The target is a Streptomyces killer toxin-like beta/gamma crystallin domain-containing protein from Actinomycetes.

Target sequence: MSLTKSRRRKTLQLTGTALGALVLTVATSGAAQANPMQAECSTTGAYGYVYSDWYGSDTRIDFSMTFTDMLADGHHVRARLVTTDVNNVRKNWPWHYNYGGNNTSVDVNSYATNSSGIFNWGIQVARYEGDTYLNSCTNWIV

Starting nanobody, numbered sequentially along its chain: QVQLVESGGGLVQAGGSLRLSCAASGSISNSASMGWYRQAPGKQRELVAAILRNGKIYYADSVKGRFTLSRDNAKNTVYLQMNSLKPEDTAVYYCNVRSSYNYWGQGTQVTVSS

Predicted starting complex, target first:
Amino acid sequence: MSLTKSRRRKTLQLTGTALGALVLTVATSGAAQANPMQAECSTTGAYGYVYSDWYGSDTRIDFSMTFTDMLADGHHVRARLVTTDVNNVRKNWPWHYNYGGNNTSVDVNSYATNSSGIFNWGIQVARYEGDTYLNSCTNWIV
Amino acid sequence: QVQLVESGGGLVQAGGSLRLSCAASGSISNSASMGWYRQAPGKQRELVAAILRNGKIYYADSVKGRFTLSRDNAKNTVYLQMNSLKPEDTAVYYCNVRSSYNYWGQGTQVTVSS
């Protein structure tokens, strides 16, 4: 069990504005959090997650993705990486497919590159009948 | 261990200015990218501004011309000068440092009243 001591340093900063208001600011400090680089989501009949344990590039993500079919209904499950660029515009990467039916999972190890940078990313999991969309979920790294 | 000290947030009237700062210390590579993201309640965290490892500075379209990001490499500190603030700029602002790992600060609240 790790007990994290929170160190809070209160620094009163006085900043002026064009409106003459006194702005009181508070500085906070503490150990930075190295967030797990993963996102997951569920929808009716499907689950998935995406993971990367290292983020050493501004323009490339190496990721592992797992997604599971959870209903015995003959529909298939798809999952894809989603990213945002410098302007917070979403890009949908190619789908990966699970046609294995209820209680099956598909694992993918792949990568994504964007020369203009990758600034957020996550997973979309969806269910389809042929090419007909049924439902989906999307979740992002936080 | 990496430490990030965020400051400069607070309450300000629309049209006003704030300057955020984030000082990074600990085991940070000199080739780290640094910047700011923000998150309003019920919204996804979004990029505000970043200096990438190659030195190029990027701004979200919603803040271009109003916000200026700068870095003091000697202090491992980035600054976000926020001018002409609008109520839609209200959010928790997070310092982000990307090296071998993706580090986030604790966040600092910016509230812009109308």

All structures and outcomes here are computed from models of the binding interface, not measured.

The first trial puts proline in place of Lys56 in CDR2 and glutamine in place of Asn102 in CDR3. Predicted affinity is much higher, and this becomes the working design. Position 56 makes no steady contact before or after. Asn102 only rested against the target's Met37, whereas the longer glutamine keeps that contact and hydrogen-bonds to the backbone of target Ile141, while its main chain pairs with target Asn35. The new bonds may help, but so may proline's stiffening of CDR2.

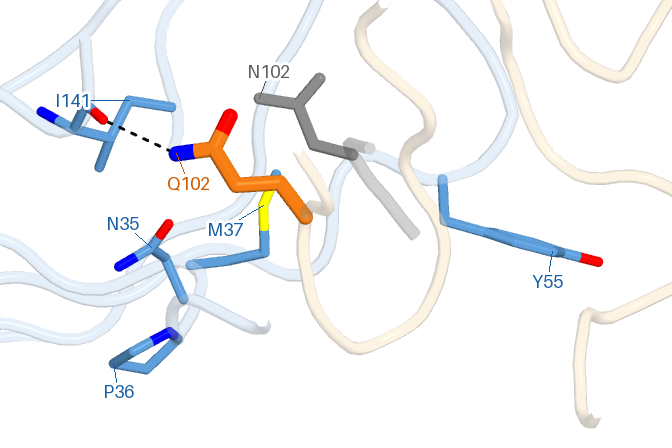
Glutamine (orange) in place of Asn102 (gray), with target residues Asn35, Met37 and Ile141 in blue. Dashes in these pictures mark polar contacts in a single prediction; the text counts only contacts that most of the models share.

With alanine in place of Leu52 in CDR2 and asparagine in place of Gln102, predicted affinity is far lower, so neither is kept. Leu52 grazed the target's Asp58 and Phe119, and alanine no longer reaches the ring. Asparagine retains the main-chain bond to target Asn35 but loses the bond to Ile141. Either shortening could be responsible.

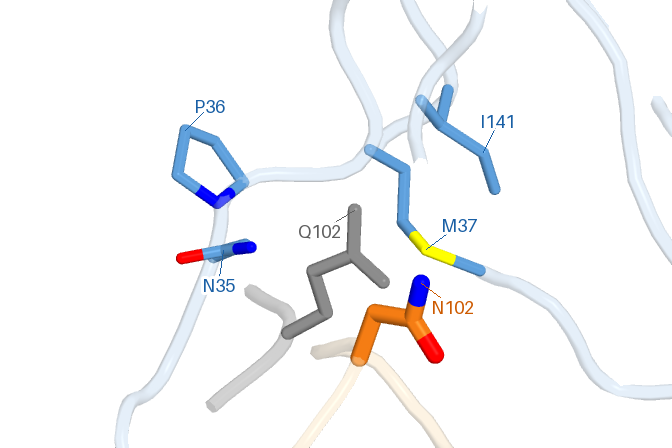
Asparagine in place of Gln102, beside target Asn35, Met37 and Ile141.

Serine in place of Tyr58 in CDR2, together with threonine in place of Ser100 in CDR3, gives higher predicted affinity, and both join the working design. Tyrosine lay against the target's Phe119. The small serine keeps that contact and hydrogen-bonds to the backbone of target Asp85 and Val86. Position 100, formerly just brushing target Met37, now forms a main-chain bond with target Tyr55. The nanobody also settles differently, its Ser33 bonding to target Asp58 and its Tyr37 to target Asn120, so the gain may be spread across the interface.

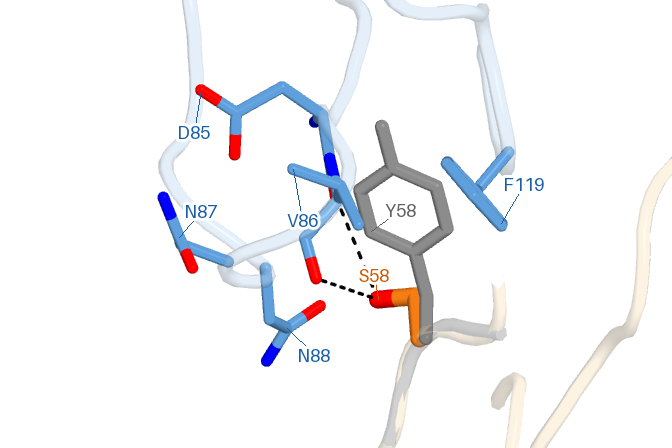
Serine in place of Tyr58, near target Asp85, Val86 and Phe119, with the old binder laid onto the new pose.

Arginine in place of Ile57 in CDR2 and leucine in place of Tyr101 in CDR3 leave predicted affinity about the same, and the working design stands. Like isoleucine, arginine only skims the target's Val86 and Phe119. Leucine takes over tyrosine's contact with target Ala34, suggesting that this small nonpolar patch needs no aromatic partner.

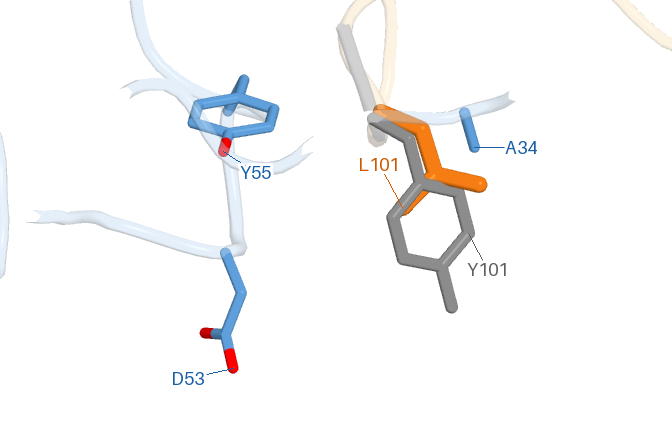
Leucine in place of Tyr101, with target Ala34, Asp53 and Tyr55.

The next trial has leucine in place of Ser33 in CDR1 and glutamine in place of Leu52. Predicted affinity is lower, and both are dropped. Leucine cannot reproduce serine's hydrogen bond to the target's Asp58. Glutamine bonds to the backbone of target Gly56 but gives up Leu52's packing against target Asp58, Gly117 and Phe119. The pose moves and framework contacts with target Thr28 and Ser29 disappear. Polar and nonpolar character both seem better placed as they were.

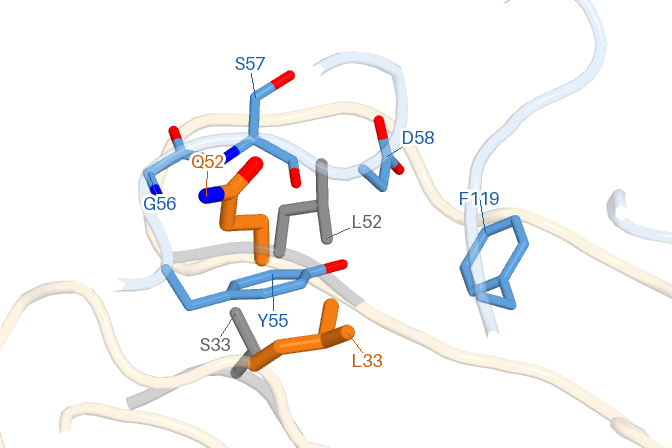
Glutamine in place of Leu52 and leucine in place of Ser33, near target Gly56, Asp58 and Phe119, with the old binder laid onto the new pose.

Valine in place of Thr100 and proline in place of Tyr103, both in CDR3, send predicted affinity much lower and are discarded. Position 100 loses its main-chain bond to the target's Tyr55. Tyr103 lay along target Ala32, Gln33 and Ala34, a stretch that proline hardly reaches. As the nanobody shifts, its Val2, Leu4 and Val5 lose contacts with target Ala32 and Ser29. Proline may distort the end of the loop, though the missing threonine hydroxyl could also matter.

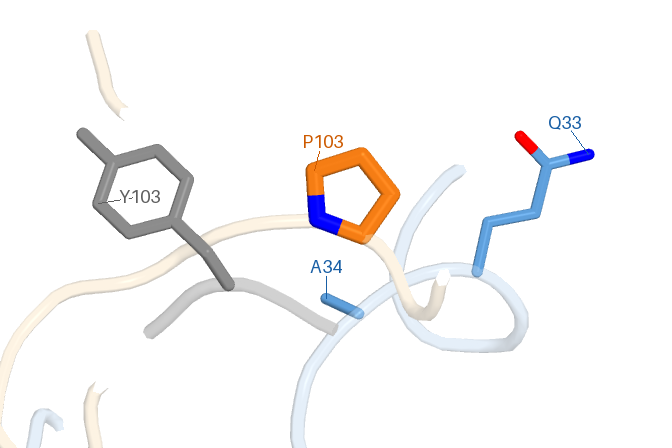
Proline in place of Tyr103, beside target Gln33 and Ala34, with the old binder laid onto the new pose.

Alanine in place of Gln102, made alone, yields higher predicted affinity and is carried forward. In the working design, glutamine was bonding to the backbone of the target's Pro36 and Val142. Alanine gives up those bonds, keeps the main-chain pairing with target Asn35, and nestles against target Met37 and Tyr55. The binder's Trp104 now meets Met37 too, and its Tyr37 bonds to the backbone of target Phe119. In this pose, a close fit appears to be worth more than glutamine's polar reach.

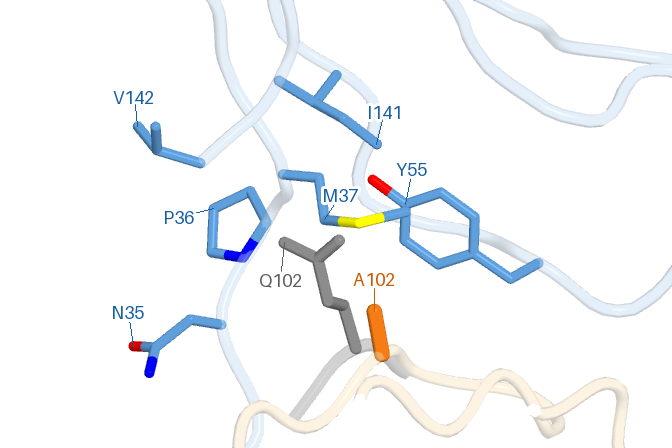
Alanine in place of Gln102, among target Asn35, Pro36, Met37, Tyr55 and Val142.

With leucine in place of Pro56 and phenylalanine in place of Tyr59, both in CDR2, predicted affinity is far lower, and the working design is unchanged. Proline's faint contact with the target's Val86 and Phe119 vanishes, and position 59 drifts from the edge of target Asn88 toward Val86 and Asn87. Such marginal contacts explain little. The pose shifts, however, pulling the binder's Tyr37 off target Asn120 and Ile141, perhaps because CDR2 changes shape.

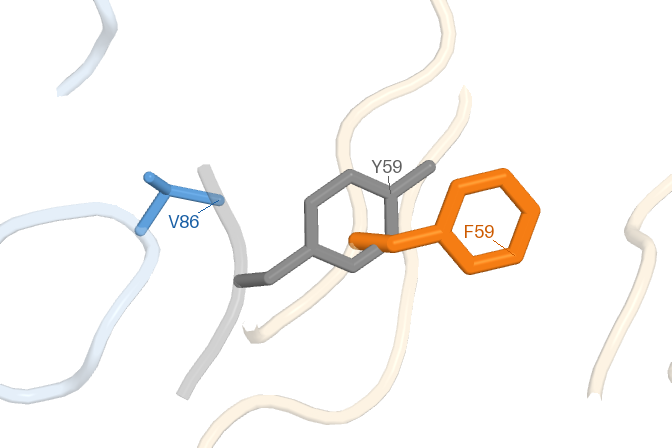
Phenylalanine in place of Tyr59, near target Val86.

Methionine in place of Pro56 and arginine in place of Ala102 also make predicted affinity much lower, and neither stays. Methionine reaches the target's Ser116. Arginine keeps the pairing with target Asn35 and extends to hydrogen-bond with target Asn120 and the Phe119 backbone, abandoning alanine's fit against Met37 and Tyr55. The binder's Tyr37 again loses Asn120 and Ile141 as the pose moves. Arginine may compete with it, but the same loss occurred in the previous trial, which also removed the proline.

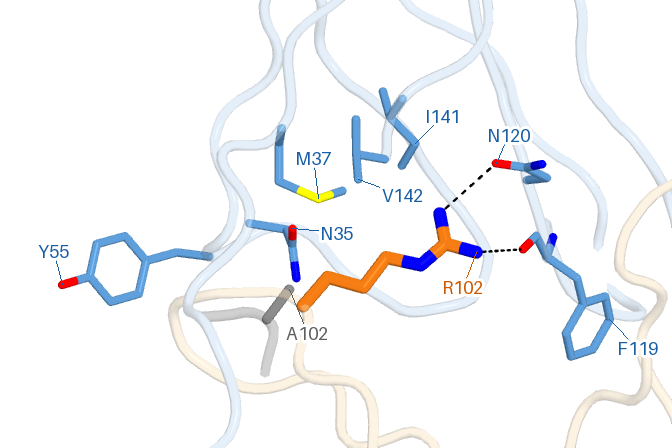
Arginine in place of Ala102, with target Asn35, Met37, Phe119 and Asn120.

Predicted affinity is far lower with leucine in place of Ile57 and tyrosine in place of Ser58, so the pair is set aside. Position 57 remains peripheral. Tyrosine turns to the target's Asn88, forfeiting serine's bonds to the backbone of target Asp85 and Val86 and its packing against Val86 and Phe119. The ring is probably too large to sit where serine does.

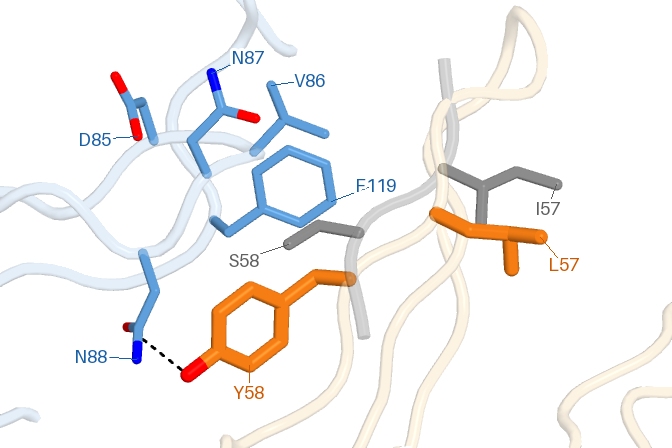
Tyrosine in place of Ser58 and leucine in place of Ile57, near target Asp85, Val86, Asn88 and Phe119.

Isoleucine in place of Pro56, combined with asparagine in place of Tyr101, leads to much lower predicted affinity and is not adopted. Isoleucine finds no steady partner. The short, polar asparagine leaves the target's Ala34, which both tyrosine and leucine covered, and only grazes target Tyr55. Once more the pose shifts and the binder's Tyr37 parts from target Asn120 and Ile141, as with the other replacements of Pro56.

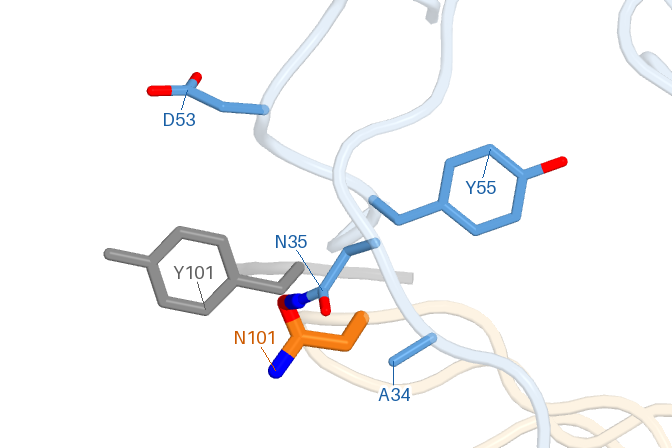
Asparagine in place of Tyr101, with target Ala34 and Tyr55.

Another CDR2 trial puts tyrosine in place of Leu52 and glutamine in place of Arg53. Predicted affinity is far lower, and the working design is retained. The variant cannot be placed reliably on the target, so its contacts are unknown. Leu52 fitted against target Asp58, Gly117 and Phe119, while Arg53 made a salt bridge with Asp58 and bonded to the backbone of target Tyr55. Neutral glutamine cannot form that bridge, and tyrosine may crowd the site.

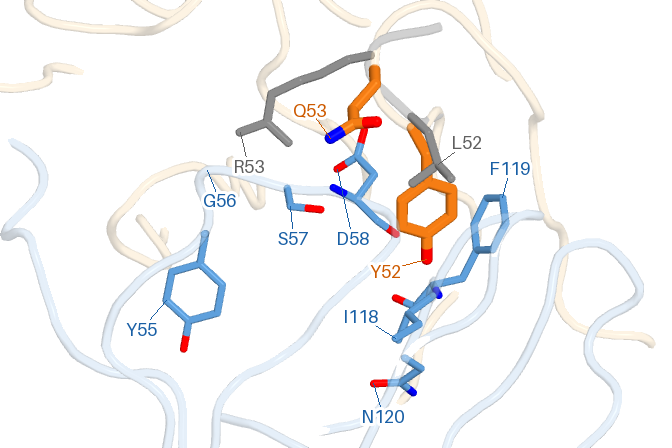
Tyrosine in place of Leu52 and glutamine in place of Arg53, near target Tyr55, Asp58 and Phe119, with the variant laid onto the earlier design's pose.

Phenylalanine in place of Ile57 and valine in place of Ser58 result in much lower predicted affinity, and both are left behind. Phenylalanine loses even isoleucine's light contact. Valine still lies against the target's Val86 and Phe119 but has no hydroxyl to offer the Asp85 and Val86 backbone, and the binder's Tyr37 slips from target Asn120 as the pose changes. Nonpolar contact alone seems insufficient at position 58.

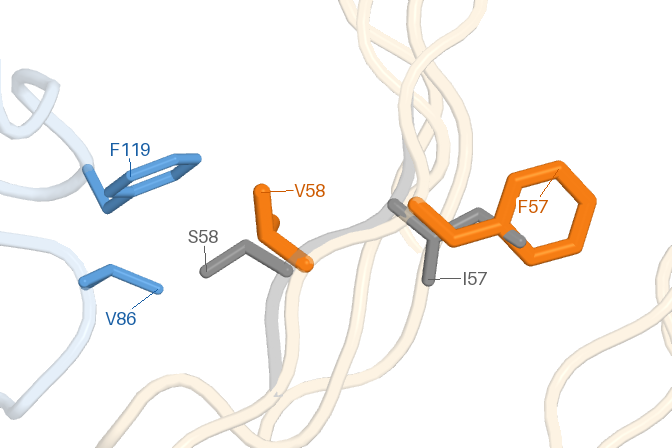
Valine in place of Ser58 and phenylalanine in place of Ile57, beside target Val86 and Phe119, with the old binder laid onto the new pose.

Serine in place of Tyr103 makes no real difference to predicted affinity, and the working design keeps its tyrosine. Contact with the target's Ala32 and Gln33 goes and only a trace remains at Ala34, while the binder's Arg98 gains contact with target Tyr55. The ring thus looks dispensable, which suggests that the earlier loss with Pro103 came from proline's backbone constraint or from the accompanying Val100.

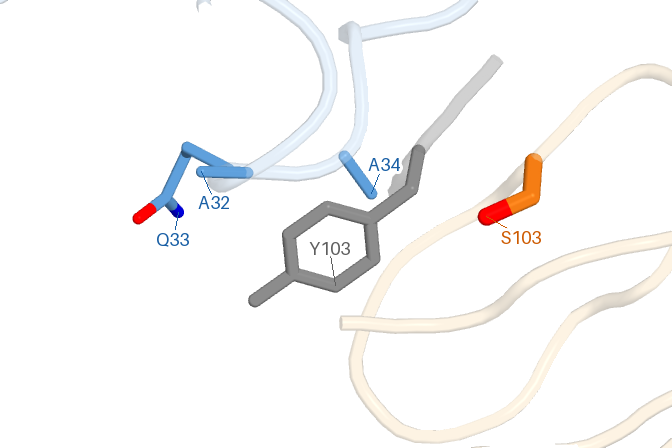
Serine in place of Tyr103, along target Ala32, Gln33 and Ala34.

With asparagine in place of Ser58 and leucine in place of Ala102, predicted affinity is much lower, and neither is taken up. Asparagine preserves serine's contacts and adds a bond to the target's Asn88. Leucine keeps target Asn35 and Met37 but trades Tyr55 for Ile141 and Val142. The pose shifts, however, breaking the bonds from the binder's Ser33 to target Asp58 and from its Tyr37 to target Phe119 and Asn120. Extra bulk at either position may push the nanobody out of its seat.

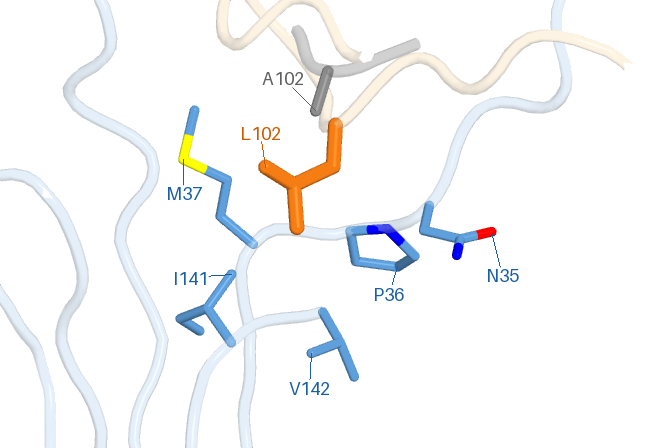
Leucine in place of Ala102, near target Asn35, Met37, Ile141 and Val142, with the old binder laid onto the new pose.

The best design overall comes from the seventh trial and carries Pro56, Ser58, Thr100 and Ala102. Its interface is confidently modelled, and its predicted affinity is far higher than that of the starting nanobody.

Final sequence: QVQLVESGGGLVQAGGSLRLSCAASGSISNSASMGWYRQAPGKQRELVAAILRNGPISYADSVKGRFTLSRDNAKNTVYLQMNSLKPEDTAVYYCNVRSTYAYWGQGTQVTVSS

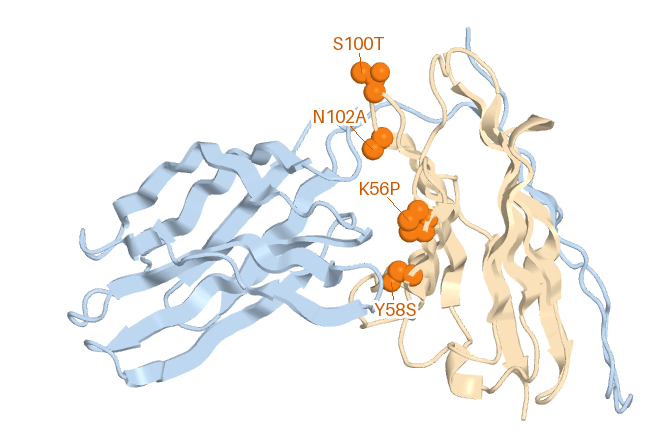
The final complex, with the target pale blue, the binder pale orange and side chains that differ from the start as orange spheres.

The predictions favor a binder that meets the target's Asp58 with a positive charge from Arg53 and a hydroxyl from Ser33, and covers target Phe119 with the mid-sized nonpolar Leu52. Position 58 does best with a small hydroxyl side chain that reaches the backbone of target Asp85 and Val86. In CDR3, Thr100 and Ala102 pair through their main chains with target Tyr55 and Asn35, with a compact side chain preferred at 102 and nonpolar surface at 101. Position 103 tolerates serine. Proline is favored at 56, probably for loop shape, although it was never changed alone.

The framework also carries the modelled interface: the nanobody's first strand runs along target Ala27 to Ala32, Trp104 meets target Met37 and Val142, and Tyr37 holds target Phe119, Asn120 and Ile141. The predictions argue against bulk at 58 or 102, proline at 103, and disturbing the residues around target Asp58, though this evidence comes largely from paired substitutions. New local contacts do not appear to compensate when Tyr37 is pulled away from target Asn120.